# Shaping a nanobody against a Glutamicibacter halophytocola protein

An arginine on one of the target's helices stands out at this site, with the starting nanobody's long CDR3 loop folded against it. The target is an unannotated protein from Glutamicibacter halophytocola, or possibly one domain of it.

Target sequence: MVLGHAFDIPGITVDTHFGRLSRRFEWTKSMDPVKVELEVGELIPQKEWTNLSQRMIWHGRRICHSRKPACGACPLAKICPSVGIGEMDKERAKLLVKTDKDFR

Starting nanobody: QVQLVESGGGLVQPGGSLRLSCAASGSTLHLVRRGWYRQAPGKQRELVAHILSRGRANYADSVKGRFTISRDNAKNTVYLQMNSLKPEDTAVYYCNEAGLLLDPPEFPFLFLYESWGQGTQVTVSS

Here is the predicted structure of the unmutated complex.
């Protein structure tokens, strides 16, 4: 976040993965990254923002894909309000999970 | 570690009302959901209501129209307003929180955590 760097103010990094997951978790309805940052920031203490951003982006790349998220392999499936929008079969969902080799 | 403290249980006559409160401490608002479950003697624990971070609520069919869940994020507290109480509502009511564990040893993964209160007895009897 440019403003955070310029004034040493921490912010939430909102890329396409973070935005998608924030909407799927119903933390926000917005498609605007600036509004996503503000609305999610209201829910989470500032000390957690960097850790949350990193873990959300990684989860979105590996499991909670834009197309056919691997819900049957998702550790959050039990409590996710959007569970079932993707692959629910555990074996088929495992095949959709991306690993380190998928990002080389 | 999140601690959940319930209050507001008690004895009430059929048709009466109670308001349960659940205050959370130790952690703050990185929750996916909070809710209330109940367990009557000899029965399995069942969901009563849950509420998501932005306020969308879901209810068990048996309580729809009679119970209302709400949250006050500033006080980190969730409420269950129980109206038109029936003897079948007699149970121990447990507050629940389920969310993301943001500081686990295995990085960069997301983990689910759950926390439960001690329970508060609600008895609906003539």
């Amino acid at each position: 976040m440019v403003l955070g760097h310029a004034f040493d103010i921490p912010g939430i990094t909102v890329d396409t993965h973070f935005g998608r997951l924030s909407r799927r978790f119903e933390w926000t309805k917005s498609m605007d990254p600036v509004k996503v940052e503000l609305e999610v920031g209201e829910l989470i203490p500032q000390k957690e923002w960097t850790n949350l951003s990193q873990r959300m982006i990684w989860h979105g790349r590996r499991i909670c894909h834009s197309r056919k998220p691997a819900c049957g392999a998702c550790p959050l499936a039990k409590i996710c309000p959007s569970v079932g929008i993707g692959e629910m079969d555990k074996e088929r969902a495992k095949l959709l999970v991306k690993t380190d080799k998928d990002f080389r | 570690q999140v601690q959940l403290v319930e209050s507001g249980g008690g004895l009430v006559q059929p048709g009466g009302s109670l308001r349960l409160s659940c205050a959370a401490s130790g952690s703050t608002l990185h929750l996916v959901r909070r809710g209330w479950y109940r367990q009557a003697p000899g029965k399995q624990r069942e969901l009563v209501a849950h509420i998501l971070s932005r306020g969308r609520a879901n209810y068990a069919d048996s309580v729809k129209g009679r119970f209302t869940i709400s949250r006050d994020n500033a006080k980190n507290t969730v409420y269950l307003q129980m109206n038109s109480l029936k003897p079948e509502d007699t149970a121990v009511y447990y507050c629940n929180e389920a969310g993301l564990l943001l500081d686990p040893p295995e990085f960069p993964f997301l983990f689910l955590y759950e926390s439960w209160g001690q329970g508060t007895q609600v008895t609906v009897s003539s």

Numbering runs sequentially along each chain, without an antibody scheme, making that arginine R55. All structures and effects here are a model's predictions, plausible but untested by experiment. Each variant is made from the baseline, the best design so far, and compared with it.

## 1. What do V32N and R56F do?

Predicted affinity falls, and the starting design remains the baseline. In CDR2, phenylalanine cannot keep R56's salt bridge to target E26, and nearby R54 loses its bonds to target E39 and E42. Position 32 has no steady contact either way, so the disrupted charge pairing is the likelier cause.

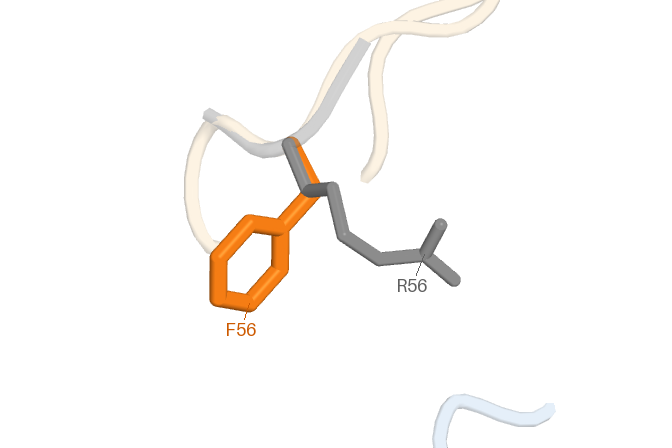
R56F with the old binder laid onto the new pose, old side chain gray and new orange; target residues, otherwise blue, are too distant to draw. The close-ups each come from a single predicted structure, whose polar contacts are dashed; the description keeps to bonds found in a majority of the models.

## 2. How do E106Y and F111N fare?

Predicted affinity is about the same, and neither is kept. Position 106 in CDR3 bonds to target R55 through its backbone, which tyrosine does too. Position 111 only grazes the target around L76, so it probably has little to lose.

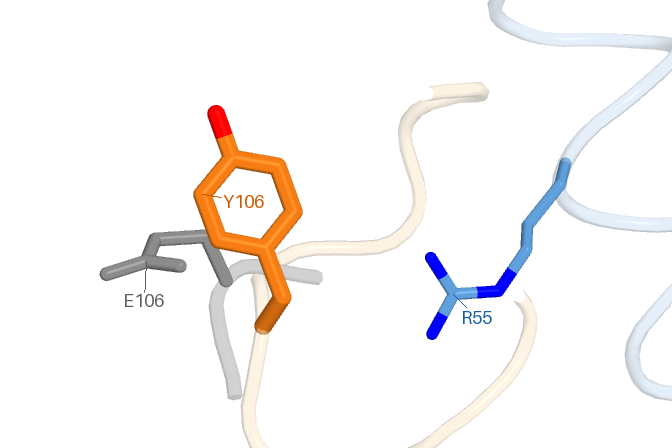
E106Y beside target R55.

## 3. What follows from F107P and E114D?

The variant is predicted to bind about as tightly, so the baseline stands. Proline trades packing against target Q54 for a backbone hydrogen bond to R55. Aspartate, though shorter than glutamate, still forms the salt bridge with target K78.

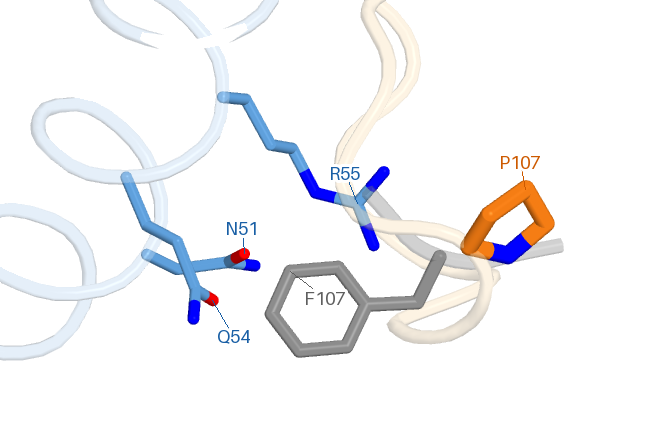
F107P with target N51, Q54 and R55.

## 4. What about L52Y, F107P and P108F?

This variant is predicted to bind more tightly and becomes the baseline. F108 lies against target Q54 as well as W58 and adds a backbone hydrogen bond to R62, while P107 gives up Q54. In CDR2, Y52 keeps target P81 and exchanges E26 for hydrophobic I79. Either new ring could help by covering more nonpolar surface, but their contributions cannot be separated.

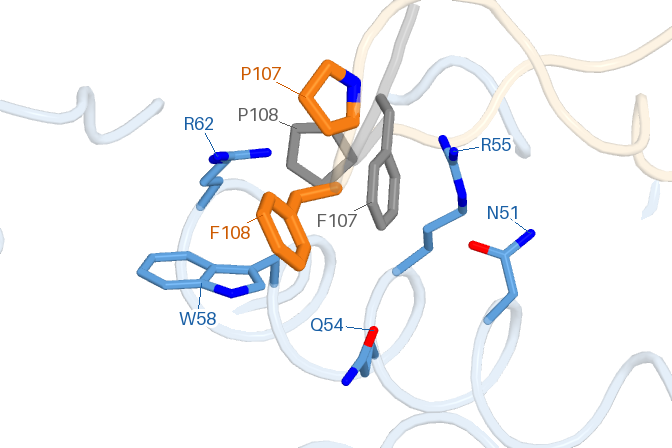
P108F and F107P near target Q54, R55, W58 and R62.

## 5. What happens with S53D and F108L?

Expected affinity hardly moves, and both are set aside. Leucine preserves the contacts of F108, suggesting that a ring is optional there. D53 in CDR2 gains a hydrogen bond to target W27 and packs against W27 and L43, with no evident net benefit.

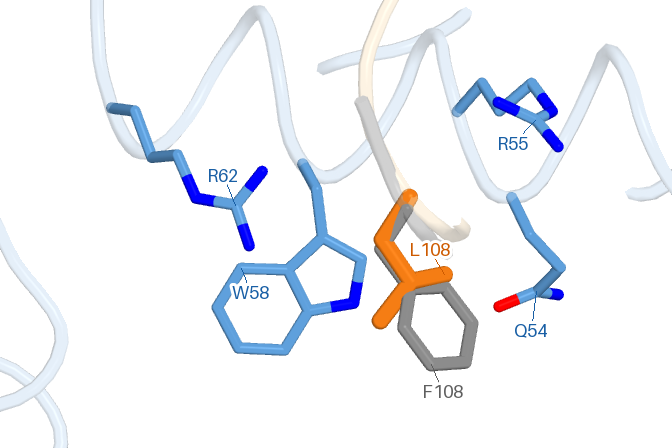
F108L among target Q54, R55, W58 and R62.

## 6. How does the binder respond to L31W and G99I?

It is predicted to bind more weakly, so both are dropped. L31 in CDR1 nestles among target W27, L43 and I44, whereas tryptophan only brushes W27, perhaps being too bulky for this hydrophobic patch. Position 99 loses its faint contact with target I79 and may share responsibility.

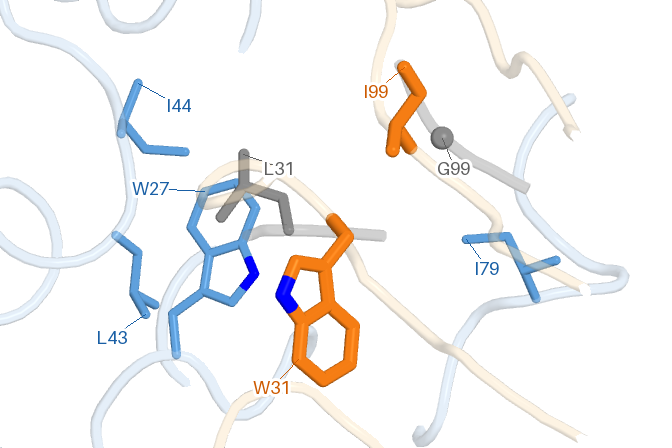
L31W and G99I with target W27, L43, I44 and I79.

## 7. What comes of F109N and L112I?

Predicted affinity stays level, and the baseline is unchanged. Asparagine hydrogen-bonds to target R62 where phenylalanine packed against it, and the backbone bond to R55 goes. I112 loses target P75 but still covers L76, K78 and I79, as suits a similar hydrophobic side chain.

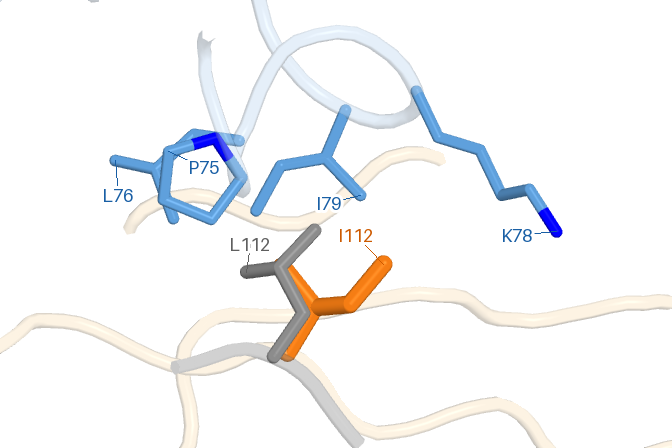
L112I against target P75, L76, K78 and I79.

## 8. What is the effect of R33K and L112Y?

Little change in affinity is expected, and neither is adopted. In CDR1, lysine reproduces arginine's hydrogen bond to the target's K78 backbone and its packing on I79. Y112 holds only target L76 and I79, which may be sufficient.

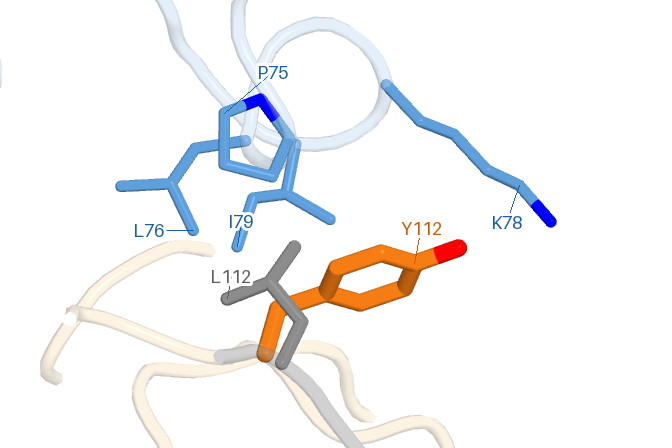
L112Y with target P75, L76, K78 and I79.

## 9. Where do E106D and E114P lead?

Predicted affinity falls sharply, and the pair is discarded. D106 retains the backbone bond to target R55, but P114 loses the salt bridge to K78, and other CDR3 residues leave target Q54 and M56. Proline restricts the backbone, so it may distort the loop's base besides removing a charge.

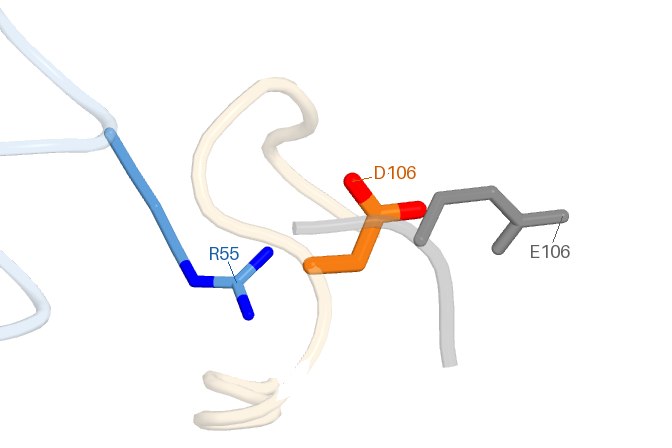
E106D next to target R55.

## 10. What do H30N and L101I do?

They are expected to enhance affinity, and both enter the baseline. N30 keeps histidine's packing and backbone-to-backbone hydrogen bond with target L43, while position 101 has no steady target contact before or after. The contacts do not explain the gain.

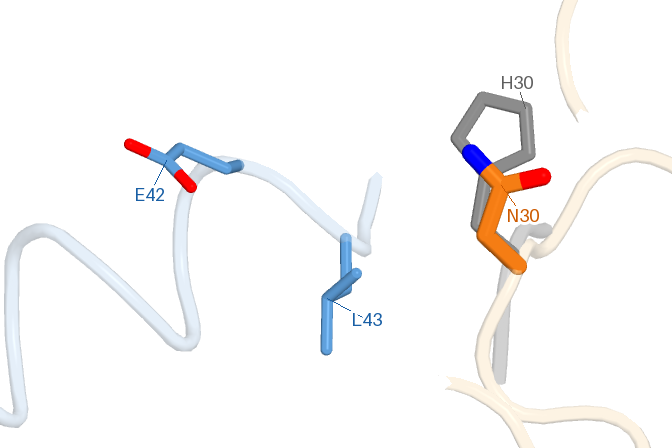
H30N beside target E42 and L43.

## 11. How do R33E and R54K fare?

Predicted binding is much the same, so neither is retained. E33 forms a salt bridge with target K78, which also gains hydrogen bonds from binder Y37 and N96. K54 stays on target W27 and L43 but lacks arginine's bonds to E39 and E42. Gains and losses may cancel.

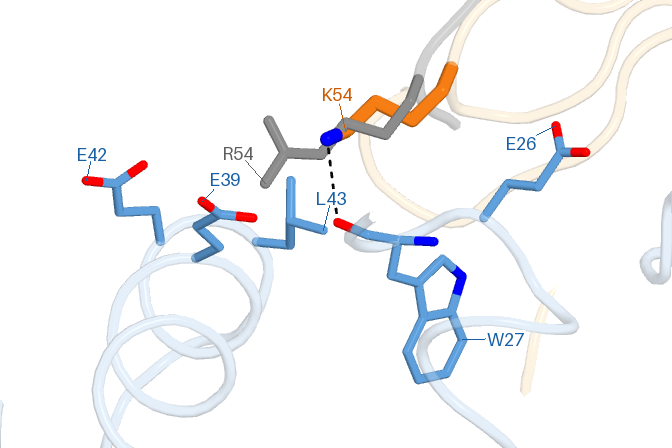
R54K with target W27, E39, E42 and L43.

## 12. What happens with Y52L, L110P and E114L?

The variant is predicted to bind far more weakly and is rejected. In the baseline, Y52 covers target I79 to P81, L110 rests on R55, M56 and L76, and E114 pairs with K78. The variant cannot be placed reliably, so its contacts are unknown. Disturbing all three sites, one with a proline, may be too much.

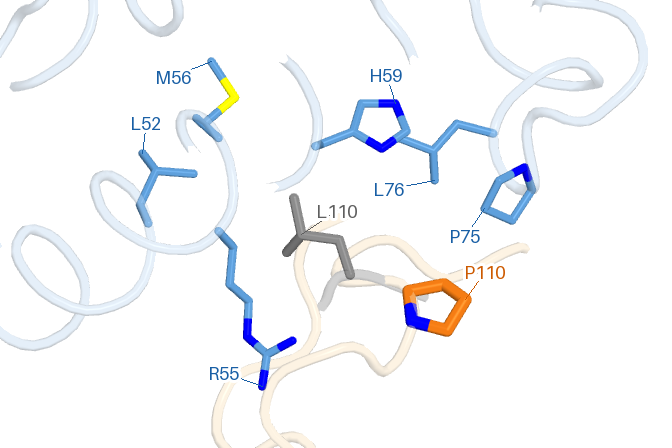
L110P with target R55, M56, H59 and L76.

## 13. What about A98L and F109G?

Predicted affinity holds steady, as does the baseline. L98 reaches target K78, which alanine only skimmed. Glycine loses the packing on target R62 but keeps the backbone bond to R55, suggesting that the ring at 109 is dispensable.

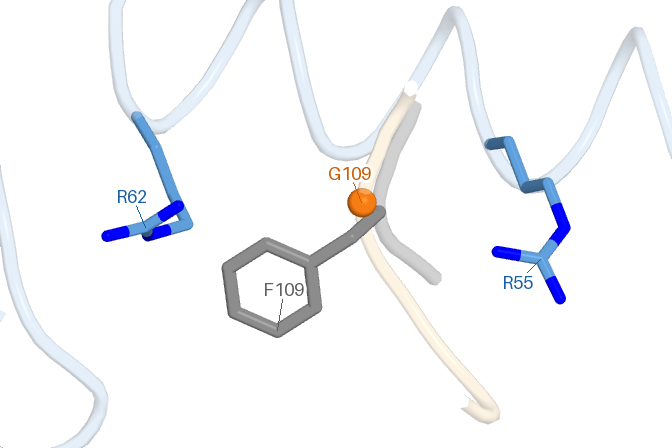
F109G near target R55 and R62.

## 14. What follows from S53V, N58K and L112Y?

No clear shift in affinity is predicted, and none carries forward. V53 settles against target W27 and L43, while binder N30 loses its backbone bond to L43, possibly an even trade. Binder position 58 still lacks a steady contact, and Y112 releases target K78 but keeps its hydrophobic partners.

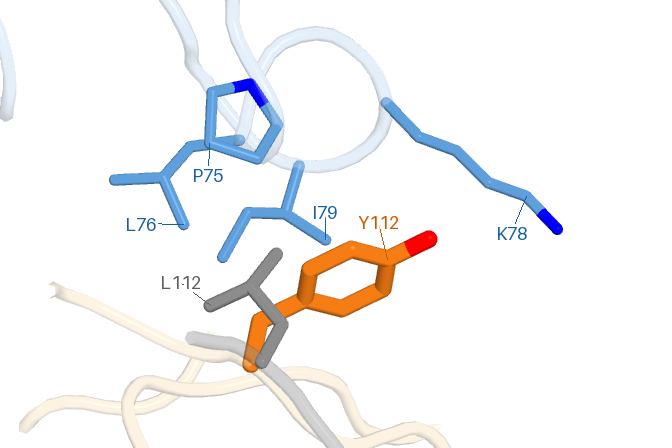
L112Y beside target P75, L76, K78 and I79.

## 15. What comes of R56N, F108G and F111W?

These replacements are expected to reduce affinity and are dropped. N56 offers target E26 a hydrogen bond in place of a salt bridge. G108 loses the packing on target Q54 and W58 and the backbone bond to R62. Either loss could outweigh W111's new contact with target P75.

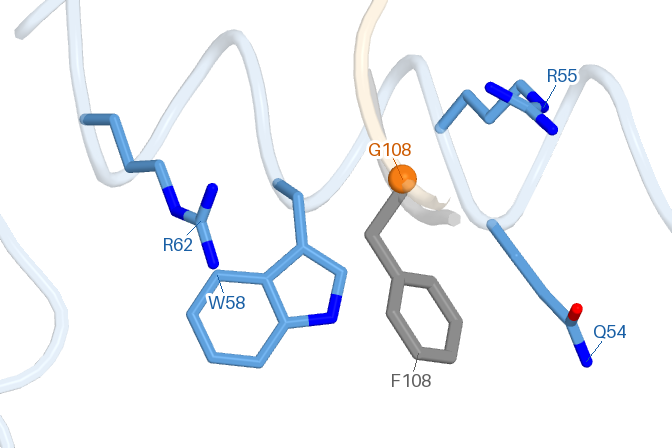
F108G with target Q54, R55, W58 and R62.

## 16. How does the binder respond to Y52M and S53H?

It is predicted to bind about equally well, leaving the baseline in place. Flexible, nonpolar methionine covers target I79, C80 and P81 as tyrosine did. H53 bonds to the target's F25 backbone and meets P81, while CDR1 exchanges some contacts around target L43 for others.

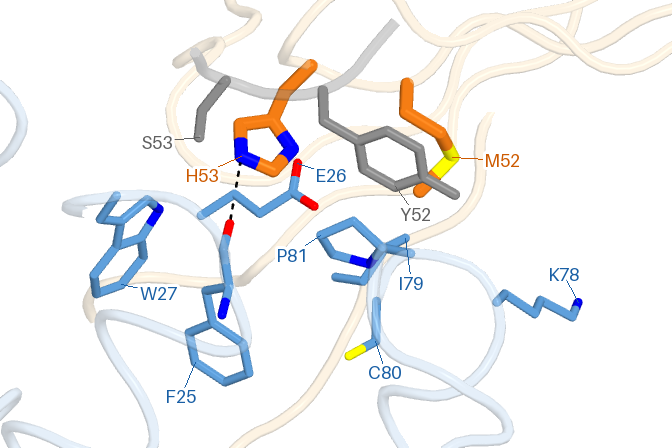
Y52M and S53H near target F25, I79, C80 and P81.

## 17. What is the effect of Y52F, F108V and F109V?

Predicted affinity is essentially unchanged, and none is kept. F52 makes the same contacts without tyrosine's hydroxyl. V108 retains only target W58, and V109 only the backbone bond to R55, hinting that these are the more useful contacts.

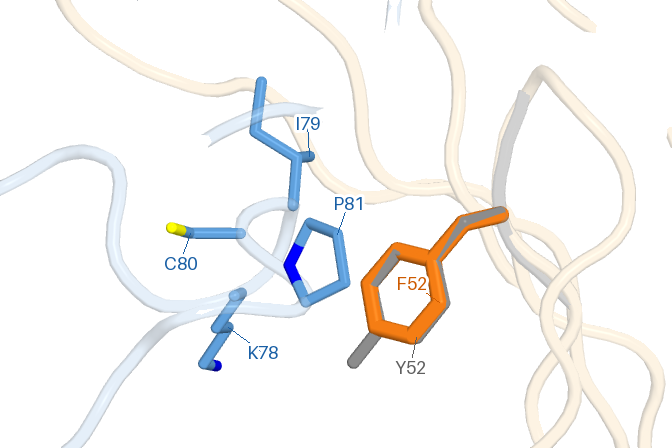
Y52F against target I79, C80 and P81.

## 18. Where do V32T and A98Y lead?

Predicted affinity rises, and this variant becomes the baseline. At the start of CDR3, Y98 packs on target K78, while T32 in CDR1 lightly touches I79. A ring against lysine's long carbon chain is a plausible cause, though neither replacement is tested alone. The gain comes although binder E114 loses its salt bridge to K78 and binder R33 now sits near that like charge.

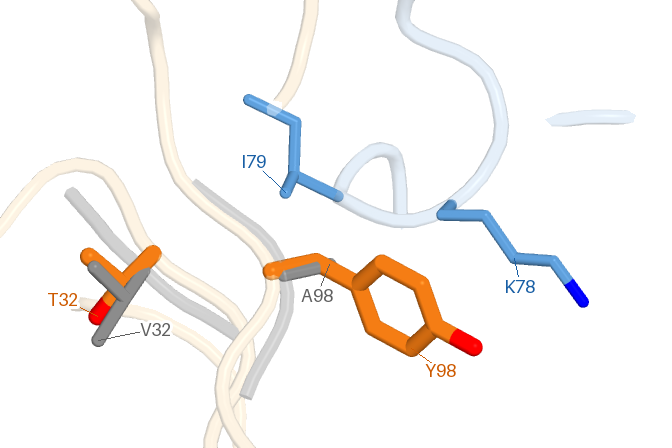
A98Y and V32T with target K78 and I79.

## 19. What do F109P and L110I do?

Expected affinity remains similar, so the baseline stays. P109 loses the backbone bond to target R55 and the packing on R62, so even that bond appears optional. I110 keeps target R55 and L76 and swaps M56 for H59, preserving a hydrophobic side chain there.

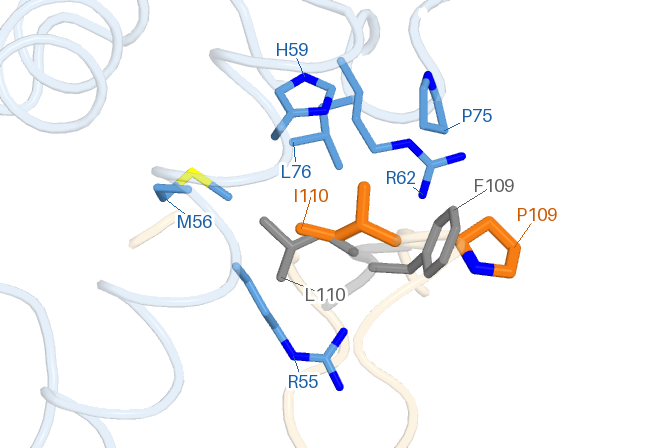
L110I and F109P among target R55, M56, H59, R62 and L76.

## Which design comes out best?

Variant 18 does, and it is predicted to bind far more tightly than the start, with a confidently modelled interface. It carries H30N, V32T, L52Y, A98Y, L101I, F107P and P108F.

Final sequence: QVQLVESGGGLVQPGGSLRLSCAASGSTLNLTRRGWYRQAPGKQRELVAHIYSRGRANYADSVKGRFTISRDNAKNTVYLQMNSLKPEDTAVYYCNEYGLILDPPEPFFLFLYESWGQGTQVTVSS

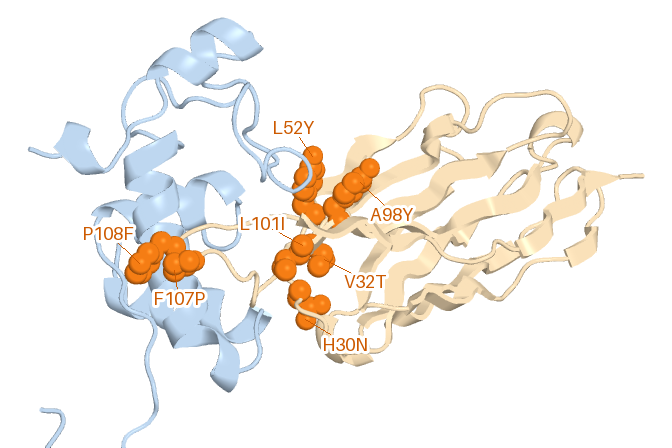
The final complex, target pale blue and binder pale orange, with side chains that differ from the start as orange spheres.

## What does this target want from a binder?

The predictions favor nonpolar cover for the target's P75 to P81 loop: tyrosine, phenylalanine or methionine at binder position 52, tyrosine at 98, and hydrophobic residues at 100, 110 and 112. Along the helix, they favor CDR3 backbone bonds to target R55 and phenylalanine, leucine or valine at 108 against target W58. Binder L31 suits the patch around target W27 and L43, while binder R54 and R56 complement acidic E42 and E26. Binder positions 53 and 109 tolerate wide variety.

Because replacements come in groups, the warnings are tentative. The predictions argue against tryptophan at binder position 31, glycine at 108, losing the positive charge at 56, and especially proline at 110 or 114.